Engineer: The target is an acylphosphatase from Pseudomonadota: MAAGAPCGYFHEMLLHLRIYGRVQGVGFRHYLTRAARQLGLYGWVRNRSDGSVEAVACGSEEAVQQLLAWSQRGPSAAFVERVESQPWEGETPKADFVQRSTI

The starting binder is an antibody Fv: VH: EVQLVQSGAEVKKPGASVKVSCKASGYTFTSGAMHWVRQAPGQGLEWIGGIDPKYGITKYRQKFQGRVTMTADTSTSTVYMELSSLRSEDTAVYYCARLPESDDGDYPITALAVWGQGTLVTVSS VL: DVQVTQSPSSLSASVGDRVTITCRSSQSLEDIFGFNSLSWYLHKPGKAPQLLIYEISNRFSGVPDRFSGSGSGTDFTLTISSLQPEDFATYYCMQDSYDELTFGQGTKVEIK

A model of the two together, with the target as the first chain:
């Protein structure tokens, strides 16, 4: 078996999310990370200095689409205005889902 | 000191509308959302919805969708809840409430920590 | 459709008694689309509700240590280790889910 294989294998989806609204200081990163790990996704989430939350998720199309659906509302303390998504062209995430530093 | 001060009691006829205000002080008004909760006589607490005063984004419990409107006025630090097409079942004490300010980011308190004094709305013919 | 059921609906107790109130959700804590957190509130007639416990087990600022919360899955408990005169009130749990807040129907704690 291929231990430690990165995301990007055939049948996997790699998606970039940008989430706008009251989405920082509301537990968004915490609960998004929890959801992603339960879905078996690799990737990361971080705050952006413009007030948005940014995430990259890799895994099965079904799991990535569920995370995208979850992100439309987020935790109850969040008030999501919109979510933008597109294919991710950057570095492929490793075998975990982690929070990253604000930029 | 954080305070939420609501407008006074209202008596309305069925079919009318009511607009309850909640004036905030002692914190940055736009730093967190405001929620509305009511209690009808002999009943438990019922969440109505909430508004983020910075962005004007609202969430309403489905049963109130179409009858409730929440707005915020940042110049007066006041949130309003308007409930239309009133029925006798809408007789209740209406509370505004908010989450504590979150300045740490990773572990926000997602519970209603600060409450207004309540506004009695009576709907009767 | 989220349902949160408290038990008992009411109870009678004396000062010094240990009181346990339960809250059961139709959704599990492990359901990422149905459950974020749970909190507990105290409500007395003529007064605003007061937050006691947030995030299942954390006491809010100023809440005496006789109040504790626990739970997992679908079952959650508020315990008052030694009931005091000021604790006679109605208690509510509230489930925070990703699209709404839902209160239990309340538990009235009365003096025996």
């Amino acid at each position: 078996m291929a231990a430690g294989a990165p995301c990007g294998y055939f049948h996997e989806m790699l998606l970039h999310l940008r989430i706008y609204g009251r989405v920082q200081g509301v537990g968004f990163r915490h609960y998004l990370t929890r959801a992603a790990r339960q879905l078996g996704l690799y990737g990361w989430v971080r705050n952006r200095s413009d007030g948005s939350v940014e995430a990259v998720a890799c895994g099965s199309e079904e799991a990535v689409q569920q995370l995208l659906a979850w992100s439309q509302r987020g935790p109850s303390a969040a008030f999501v205005e919109r979510v933008e998504s597109q294919p991710w062209e950057g570095e492929t995430p490793k075998a975990d889902f982690v929070q990253r530093s604000t930029i | 000191e954080v305070q939420l001060v609501q407008s006074g009691a209202e008596v309305k006829k069925p079919g009318a509308s009511v607009k309850v205000s909640c004036k905030a002080s002692g914190y940055t008004f736009t730093s967190g959302a405001m929620h509305w909760v009511r209690q009808a006589p002999g009943q438990g607490l019922e969440w109505i919805g909430g508004i983020d005063p910075k962005y004007g984004i609202t969430k309403y419990r489905q049963k109130f969708q179409g009858r409730v409107t929440m707005t915020a006025d940042t110049s007066t630090s006041t949130v309003y809840m308007e409930l239309s097409s009133l029925r006798s079942e809408d007789t209740a004490v209406y509370y505004c409430a908010r989450l504590p300010e979150s300045d740490d980011g990773d572990y926000p308190i997602t519970a209603l920590a600060v409450w207004g004094q309540g506004t009695l709305v009576t709907v009767s013919s | 459709d989220v349902q949160v059921t408290q038990s008992p609906s009411s109870l009678s107790a004396s000062v010094g008694d240990r009181v346990t109130i339960t809250c059961r959700s139709s959704q599990s804590l492990e359901d990422i689309f149905g459950f974020n957190s749970l909190s507990w509130y105290l409500h007395k007639p003529g007064k605003a509700p007061q937050l006691l416990i947030y995030e299942i087990s954390n006491r809010f600022s100023g809440v005496p240590d006789r109040f504790s919360g626990s739970g997992s899955g679908t079952d959650f408990t508020l315990t008052i280790s030694s009931l005091q005169p000021e604790d006679f009130a109605t208690y509510y749990c509230m489930q925070d889910s990703y699209d709404e807040l839902t209160f239990g129907q309340g538990t009235k704690v009365e003096i025996k």

How does it sit?

Analyst: With each chain numbered sequentially, the heavy chain (HC) meets the target's strand residues R22 and F79 through CDR-H1 and CDR-H2, while CDR-H3 reaches R29 and H30. The light chain (LC) lies against the helices carrying target Y31, R34, W70 and R73, and the loop at S76. Structures and outcomes alike are computational: a prediction, not an assay, decides each comparison.

Engineer: Does HC A33D with HC Y107F disrupt association with the target?

Analyst: Yes, predicted association is disrupted, so the start remains our template. HC A33 rests on target F79 and HC Y107 on target H30, but the variant cannot be placed reliably. A charge beside the F79 ring may be costly, though neither swap is isolated.

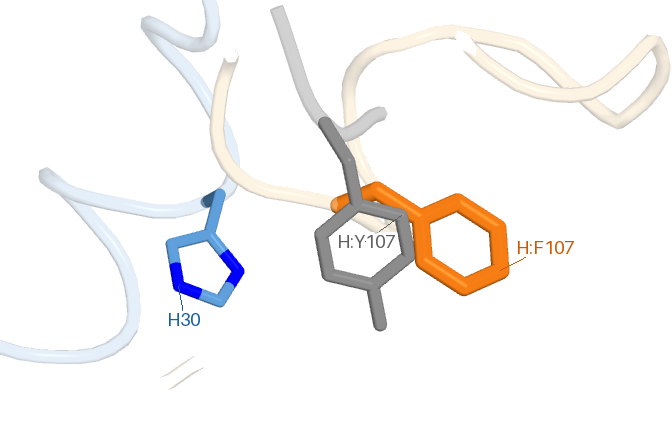
HC Y107F is shown with the old side chain gray, the new one orange and target H30 blue. These views use one predicted model apiece and draw its polar contacts as dashes; a bond that most other predictions lack is treated as absent in the text.

Engineer: Does the design with LC N36D and D99S enhance binding?

Analyst: Yes, it enhances predicted binding, and both swaps enter the template. LC N36 touches target Y31 and P75 and makes a backbone hydrogen bond with R34; the aspartate instead forms a salt bridge with R34. LC position 99 largely releases target R73, while LC F35 gains packing on target Y31 and W70. The new charge pair plausibly helps, but the swaps share the credit.

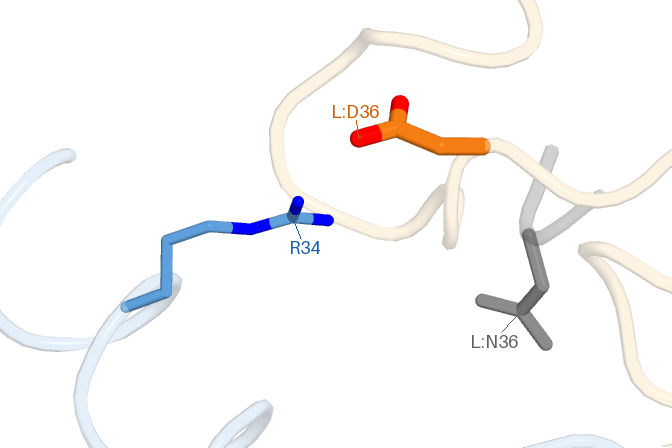
LC N36D is shown beside target R34.

Engineer: Is HC A33W with LC F33L something I'd regret ordering, binding-wise?

Analyst: Probably; modelled binding gets worse, in a different pose. HC position 33 moves from target F79 to A77. LC position 33 keeps target A35 but trades Q66 and W70 for L39. The tryptophan may be too bulky for the alanine's space.

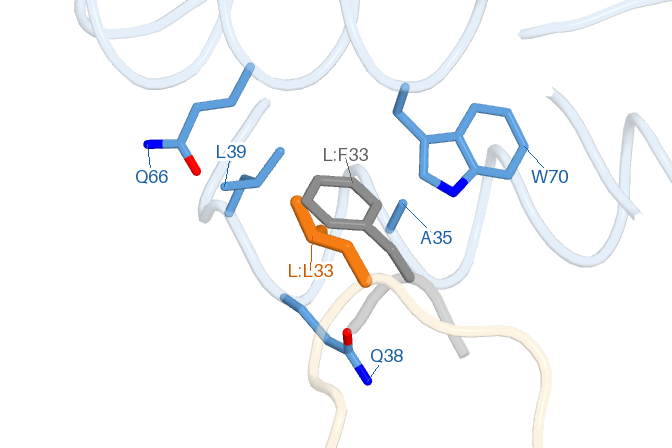
LC F33L is shown with target A35, Q38, L39, Q66 and W70.

Engineer: Is HC D52N with LC I32V and F33D a gain-of-affinity combination?

Analyst: No, predicted affinity falls sharply, with no dependable pose. In the template, HC D52 forms a salt bridge with target R22, which neutral asparagine cannot reproduce. LC I32 lies against target Q38 and L39, and LC F33 against A35, Q66 and W70, so packing may suffer too.

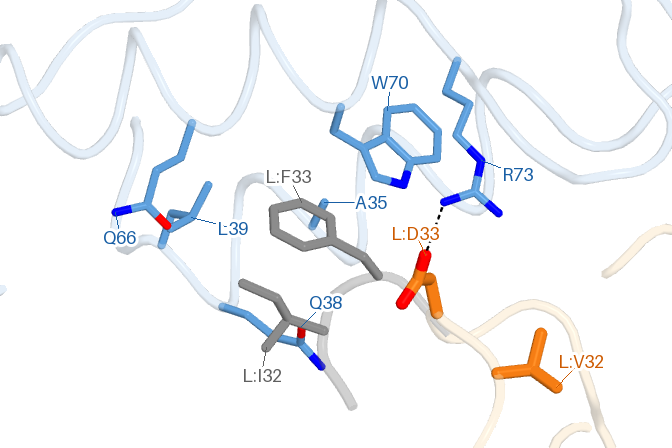
LC I32V and F33D are shown near target A35, Q38, L39, Q66 and W70.

Engineer: Is binding enhanced by HC I57Y and P108W with LC I32V?

Analyst: No, it is predicted to diminish. HC I57 fits against target G21, F79 and E81, and HC P108 against V26 and G27. Large rings could crowd both sites, while valine shortens a helix contact, but the new arrangement is too uncertain to tell.

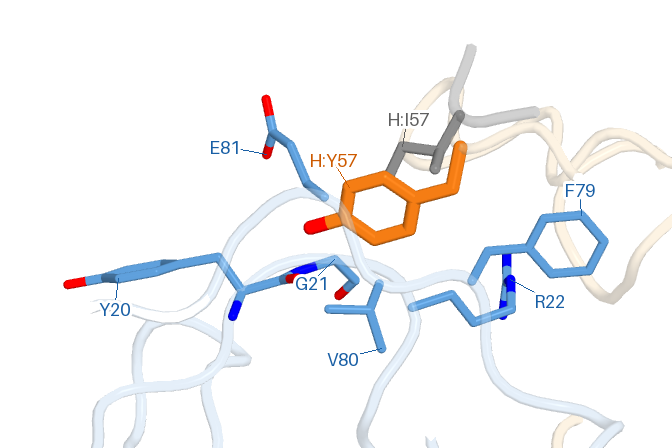
HC I57Y is shown with target G21, R22, F79 and E81.

Engineer: Do HC K59T and S102D disrupt association?

Analyst: Yes, severely in the prediction, which settles on no clear pose. HC K59 hydrogen-bonds to the backbone of target S76 and A78 and leans on F79; threonine probably lacks the reach. HC S102 only grazes target G25, and the effect of a charge there is unresolved.

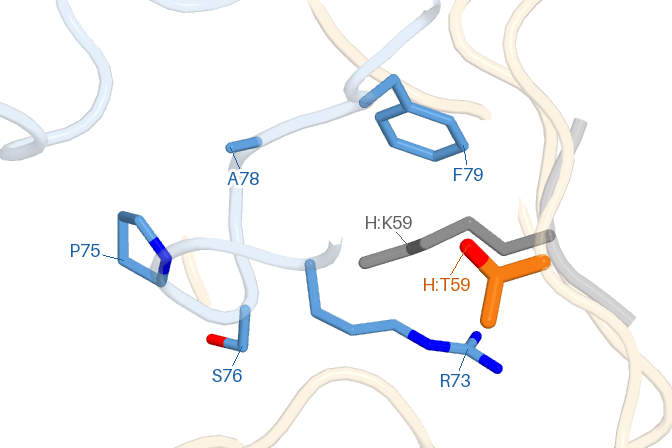
HC K59T is shown near target S76, A78 and F79.

Engineer: Does HC D52N with LC F33L and F35Y enhance binding?

Analyst: No, it greatly reduces computed binding and leaves the placement uncertain. The charge that pairs with target R22 is again removed. The LC swaps also alter rings that meet target A35, Q66, W70, Y31 and P75, so blame cannot be assigned to one swap.

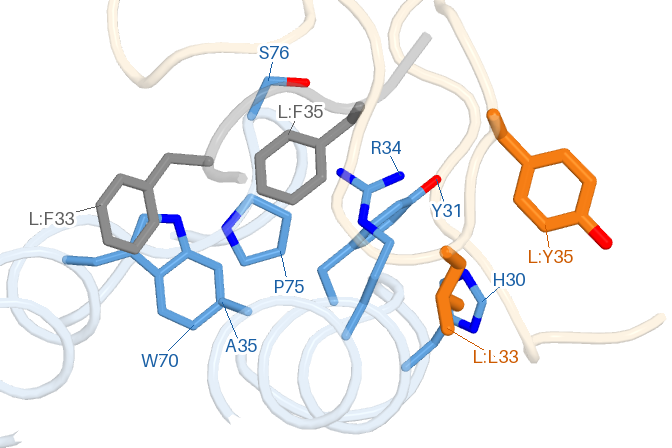
LC F33L and F35Y are shown with target Y31, A35, W70 and P75.

Engineer: Would I regret ordering LC L101Y?

Analyst: No, it improves predicted binding and joins the template. This CDR-L3 leucine scarcely reaches target S76, whereas tyrosine sits against it. The longer, flat side chain probably fills space beside that loop.

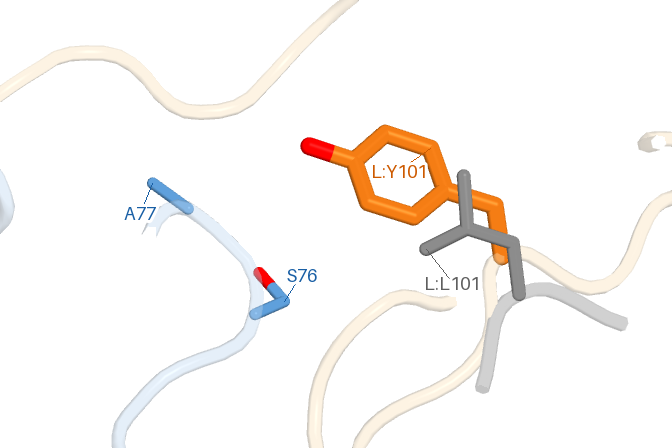
LC L101Y is shown beside target S76 and A77.

Engineer: Do HC H35V and Y107N with LC D96H bring a gain in affinity?

Analyst: No, expected affinity drops steeply, and no trustworthy pose emerges. HC H35 contacts target F79, HC Y107 contacts target H30, and LC D96 has a backbone hydrogen bond with target S76. The design may unsettle all these patches at once.

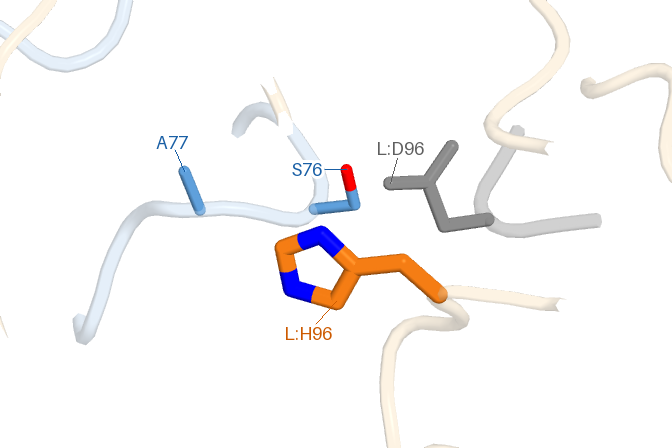
LC D96H is shown beside target S76 and A77.

Engineer: Is binding enhanced by HC Y55F and Y107D with LC F33L?

Analyst: No, modelled binding is diminished. HC F55 keeps the tyrosine's contacts with target G21 and R22, suggesting the ring suffices for them. However, HC D107 loses target H30, and LC L33 retains W70 without A35 or Q66. That reduced packing is a plausible cause.

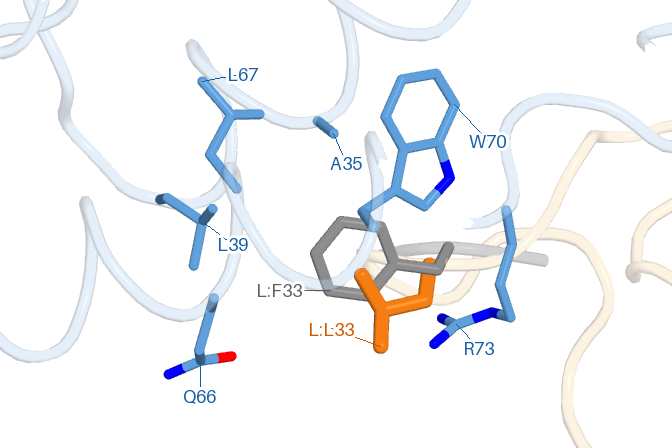
LC F33L is shown near target A35, Q66 and W70.

Engineer: Do HC S31P, G32I and S102M disrupt association?

Analyst: Yes, computed association weakens. HC S31's backbone hydrogen bond with target R22 disappears, perhaps because proline constrains CDR-H1. HC position 32 still only brushes R22, and HC position 102 has no lasting contact either way. Elsewhere, LC S99 loses the packing on target R73 that it has in this template.

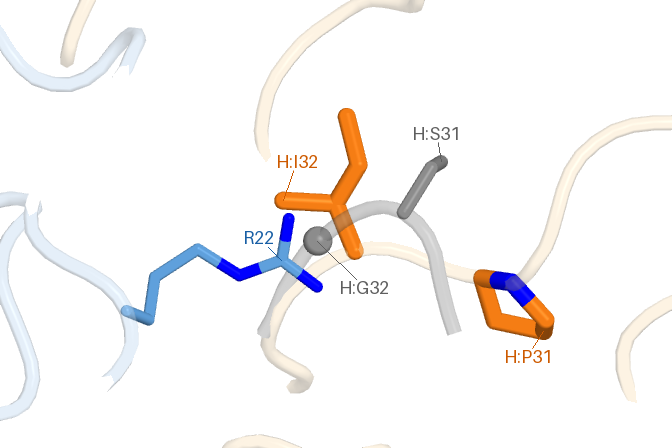
HC S31P and G32I are shown with target R22.

Engineer: Does LC F33D alone enhance binding?

Analyst: No, it reduces predicted binding. The ring's contacts with target A35, Q66 and W70 vanish, and aspartate finds no stable partner. The pose shifts, also separating LC I32 from target L39. A small charged group seems a poor match for this largely nonpolar patch.

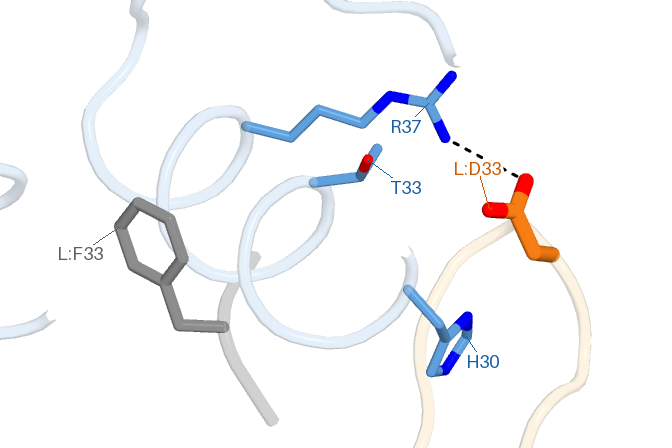
LC F33D is shown with target H30, T33 and R37.

Engineer: Is HC T58I with LC D96G an order I'd regret?

Analyst: Probably; modelled binding gets much worse. HC position 58 loses its marginal touch on target F79, and LC position 96 its backbone hydrogen bond with S76. The binder shifts, giving up some HC contacts with target R22 and F79 despite gaining others. Glycine may loosen CDR-L3, though its effect is not isolated.

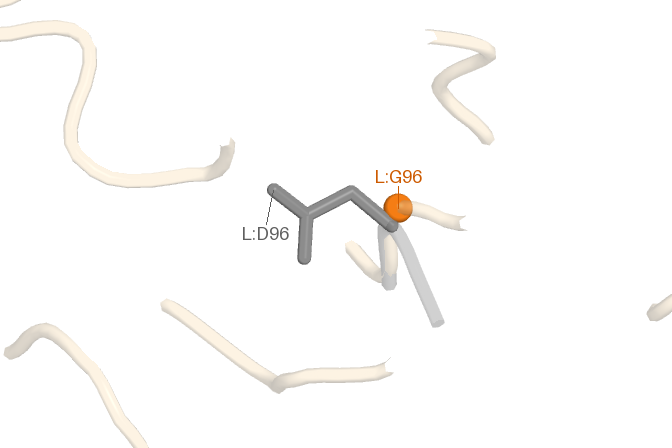
LC D96G is shown with no target residue near enough to draw.

Engineer: Is HC D52Y a gain-of-affinity swap?

Analyst: No, predicted affinity is far lower, with no reliable placement. HC D52 nestles against target R22 and F79 and pairs with the arginine's charge. Tyrosine removes the negative charge and adds bulk, and either could explain the loss.

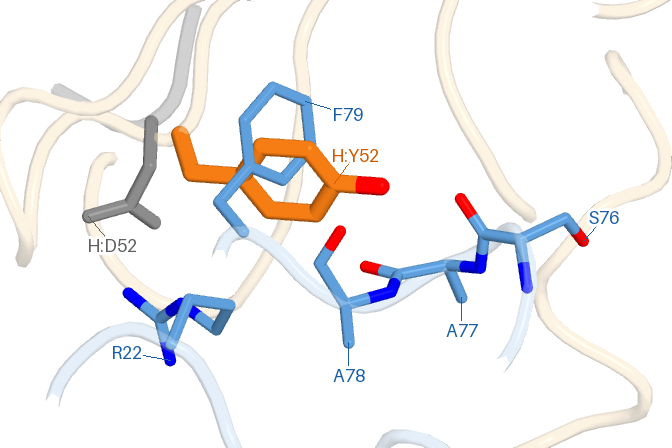
HC D52Y is shown near target R22, A77 and F79.

Engineer: Is binding enhanced by HC S102G and Y107F with LC S99R?

Analyst: No, it is greatly diminished in the prediction. HC position 102 stays unengaged, and HC F107 keeps target H30. LC R99 exchanges packing on target R73 for a backbone hydrogen bond, while LC D96 loses its bond with S76. Repulsion between the arginines is possible, but the contacts hardly explain so large a drop.

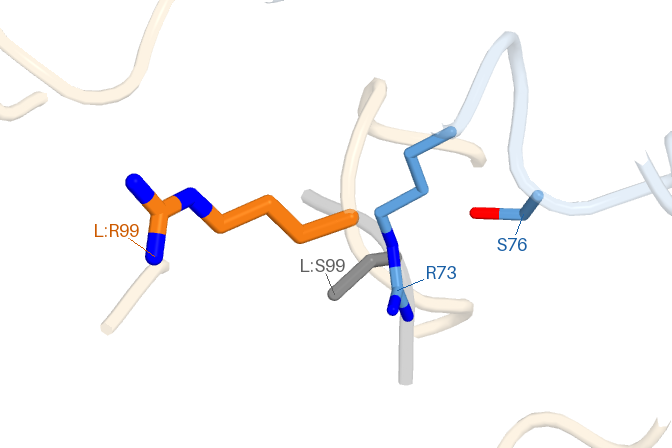
LC S99R is shown with target R73 and S76.

Engineer: Do HC G32D, A33V and I57A disrupt association?

Analyst: Yes, modelled association is badly disrupted and the pose unresolved. HC G32 skims target R22, HC A33 meets F79, and HC I57 spans G21, F79, V80 and E81. Alanine probably covers too little of those strands, while valine may crowd F79.

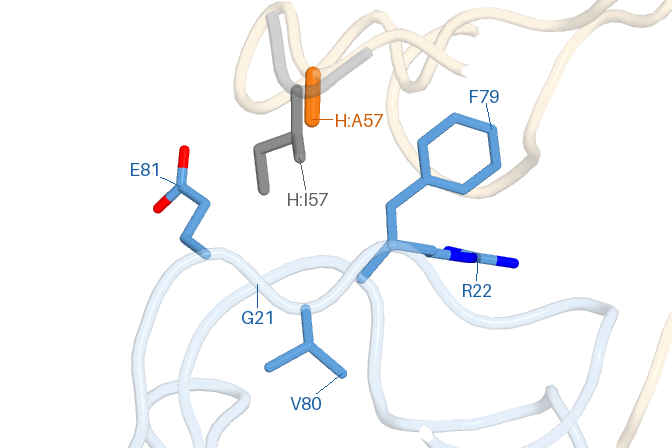
HC I57A is shown with target G21, R22, F79, V80 and E81.

Engineer: Does the HC Y55E design enhance binding?

Analyst: No, it reduces expected binding. Tyrosine lies against target G21 and R22, whereas glutamate holds no consistent contact. Despite the nearby arginine, a ring appears more useful here than a negative charge.

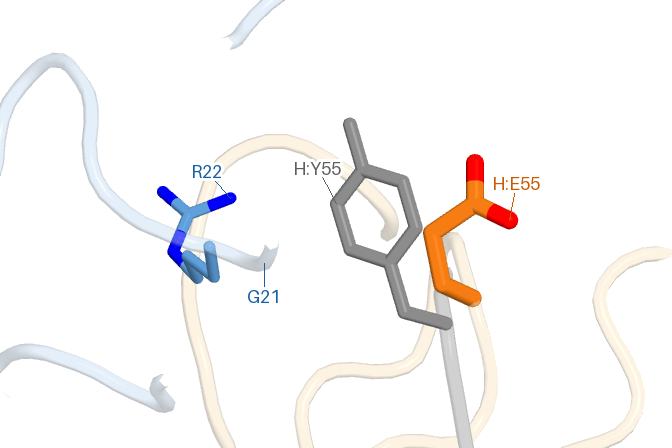
HC Y55E is shown beside target G21 and R22.

Engineer: Would I regret ordering HC G32Y and G105P with LC F33D?

Analyst: No, predicted binding improves, and this becomes the template. In a shifted pose, LC position 33 leaves target A35, Q66 and W70 to rest on H30 and hydrogen-bond to Q99. HC Y32, like the glycine, only grazes target R22, and HC P105 newly brushes G25 and R29. HC K59 gains bonds to the backbone of target R73 and P75, while HC Y55 leaves G21 and R22. Since LC F33D alone fares worse, the HC swaps may favor a pose that gives the aspartate partners.

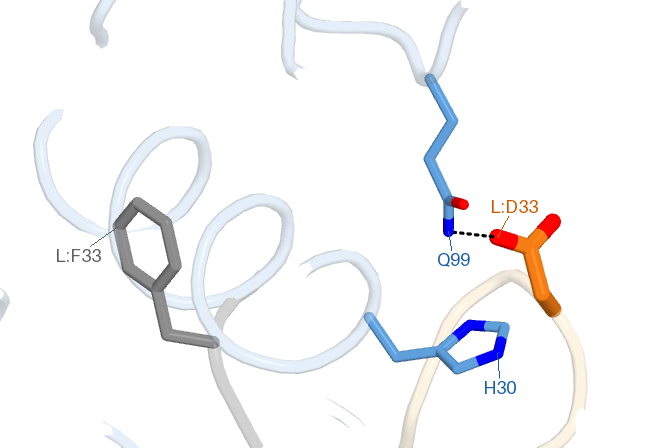
LC F33D is shown with target H30 and Q99.

Engineer: Which design is best overall?

Analyst: The one carrying HC G32Y and G105P with LC F33D, N36D, D99S and L101Y. Its predicted binding is far better than the start's, and its interface is modelled with confidence.

Its sequence is: VH: EVQLVQSGAEVKKPGASVKVSCKASGYTFTSYAMHWVRQAPGQGLEWIGGIDPKYGITKYRQKFQGRVTMTADTSTSTVYMELSSLRSEDTAVYYCARLPESDDPDYPITALAVWGQGTLVTVSS VL: DVQVTQSPSSLSASVGDRVTITCRSSQSLEDIDGFDSLSWYLHKPGKAPQLLIYEISNRFSGVPDRFSGSGSGTDFTLTISSLQPEDFATYYCMQDSYSEYTFGQGTKVEIK

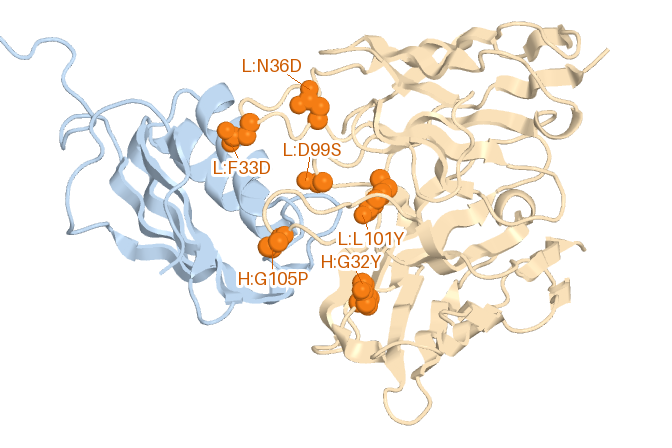
The whole complex is shown with the target pale blue, the binder pale orange and side chains that differ from the start as orange spheres.

Engineer: What does this target want from a binder?

Analyst: At the target's strands, the predictions favor aspartate at HC 52 for R22, backed by backbone hydrogen bonds from HC T30 and S31. Around target F79 they favor small HC A33, the ring of HC H35 and hydrophobic HC I57, with long HC K59 reaching the neighboring loop's backbone. Acidic HC D106 pairs with target R29, aromatic HC Y107 and LC F35 cover target H30 and Y31 between them, and LC D96 and Y101 hold target S76.

They also favor LC D36 and S99 as a pair. LC 33 depends on context: phenylalanine suits the target's W70 patch, while aspartate is favored only alongside HC Y32 and P105. The clearest things to avoid are tyrosine at HC 52 and glutamate at HC 55. Less certainly, because those swaps come in groups, the predictions discourage crowding target F79, shortening HC I57 or K59, replacing LC D96, and putting arginine opposite target R73.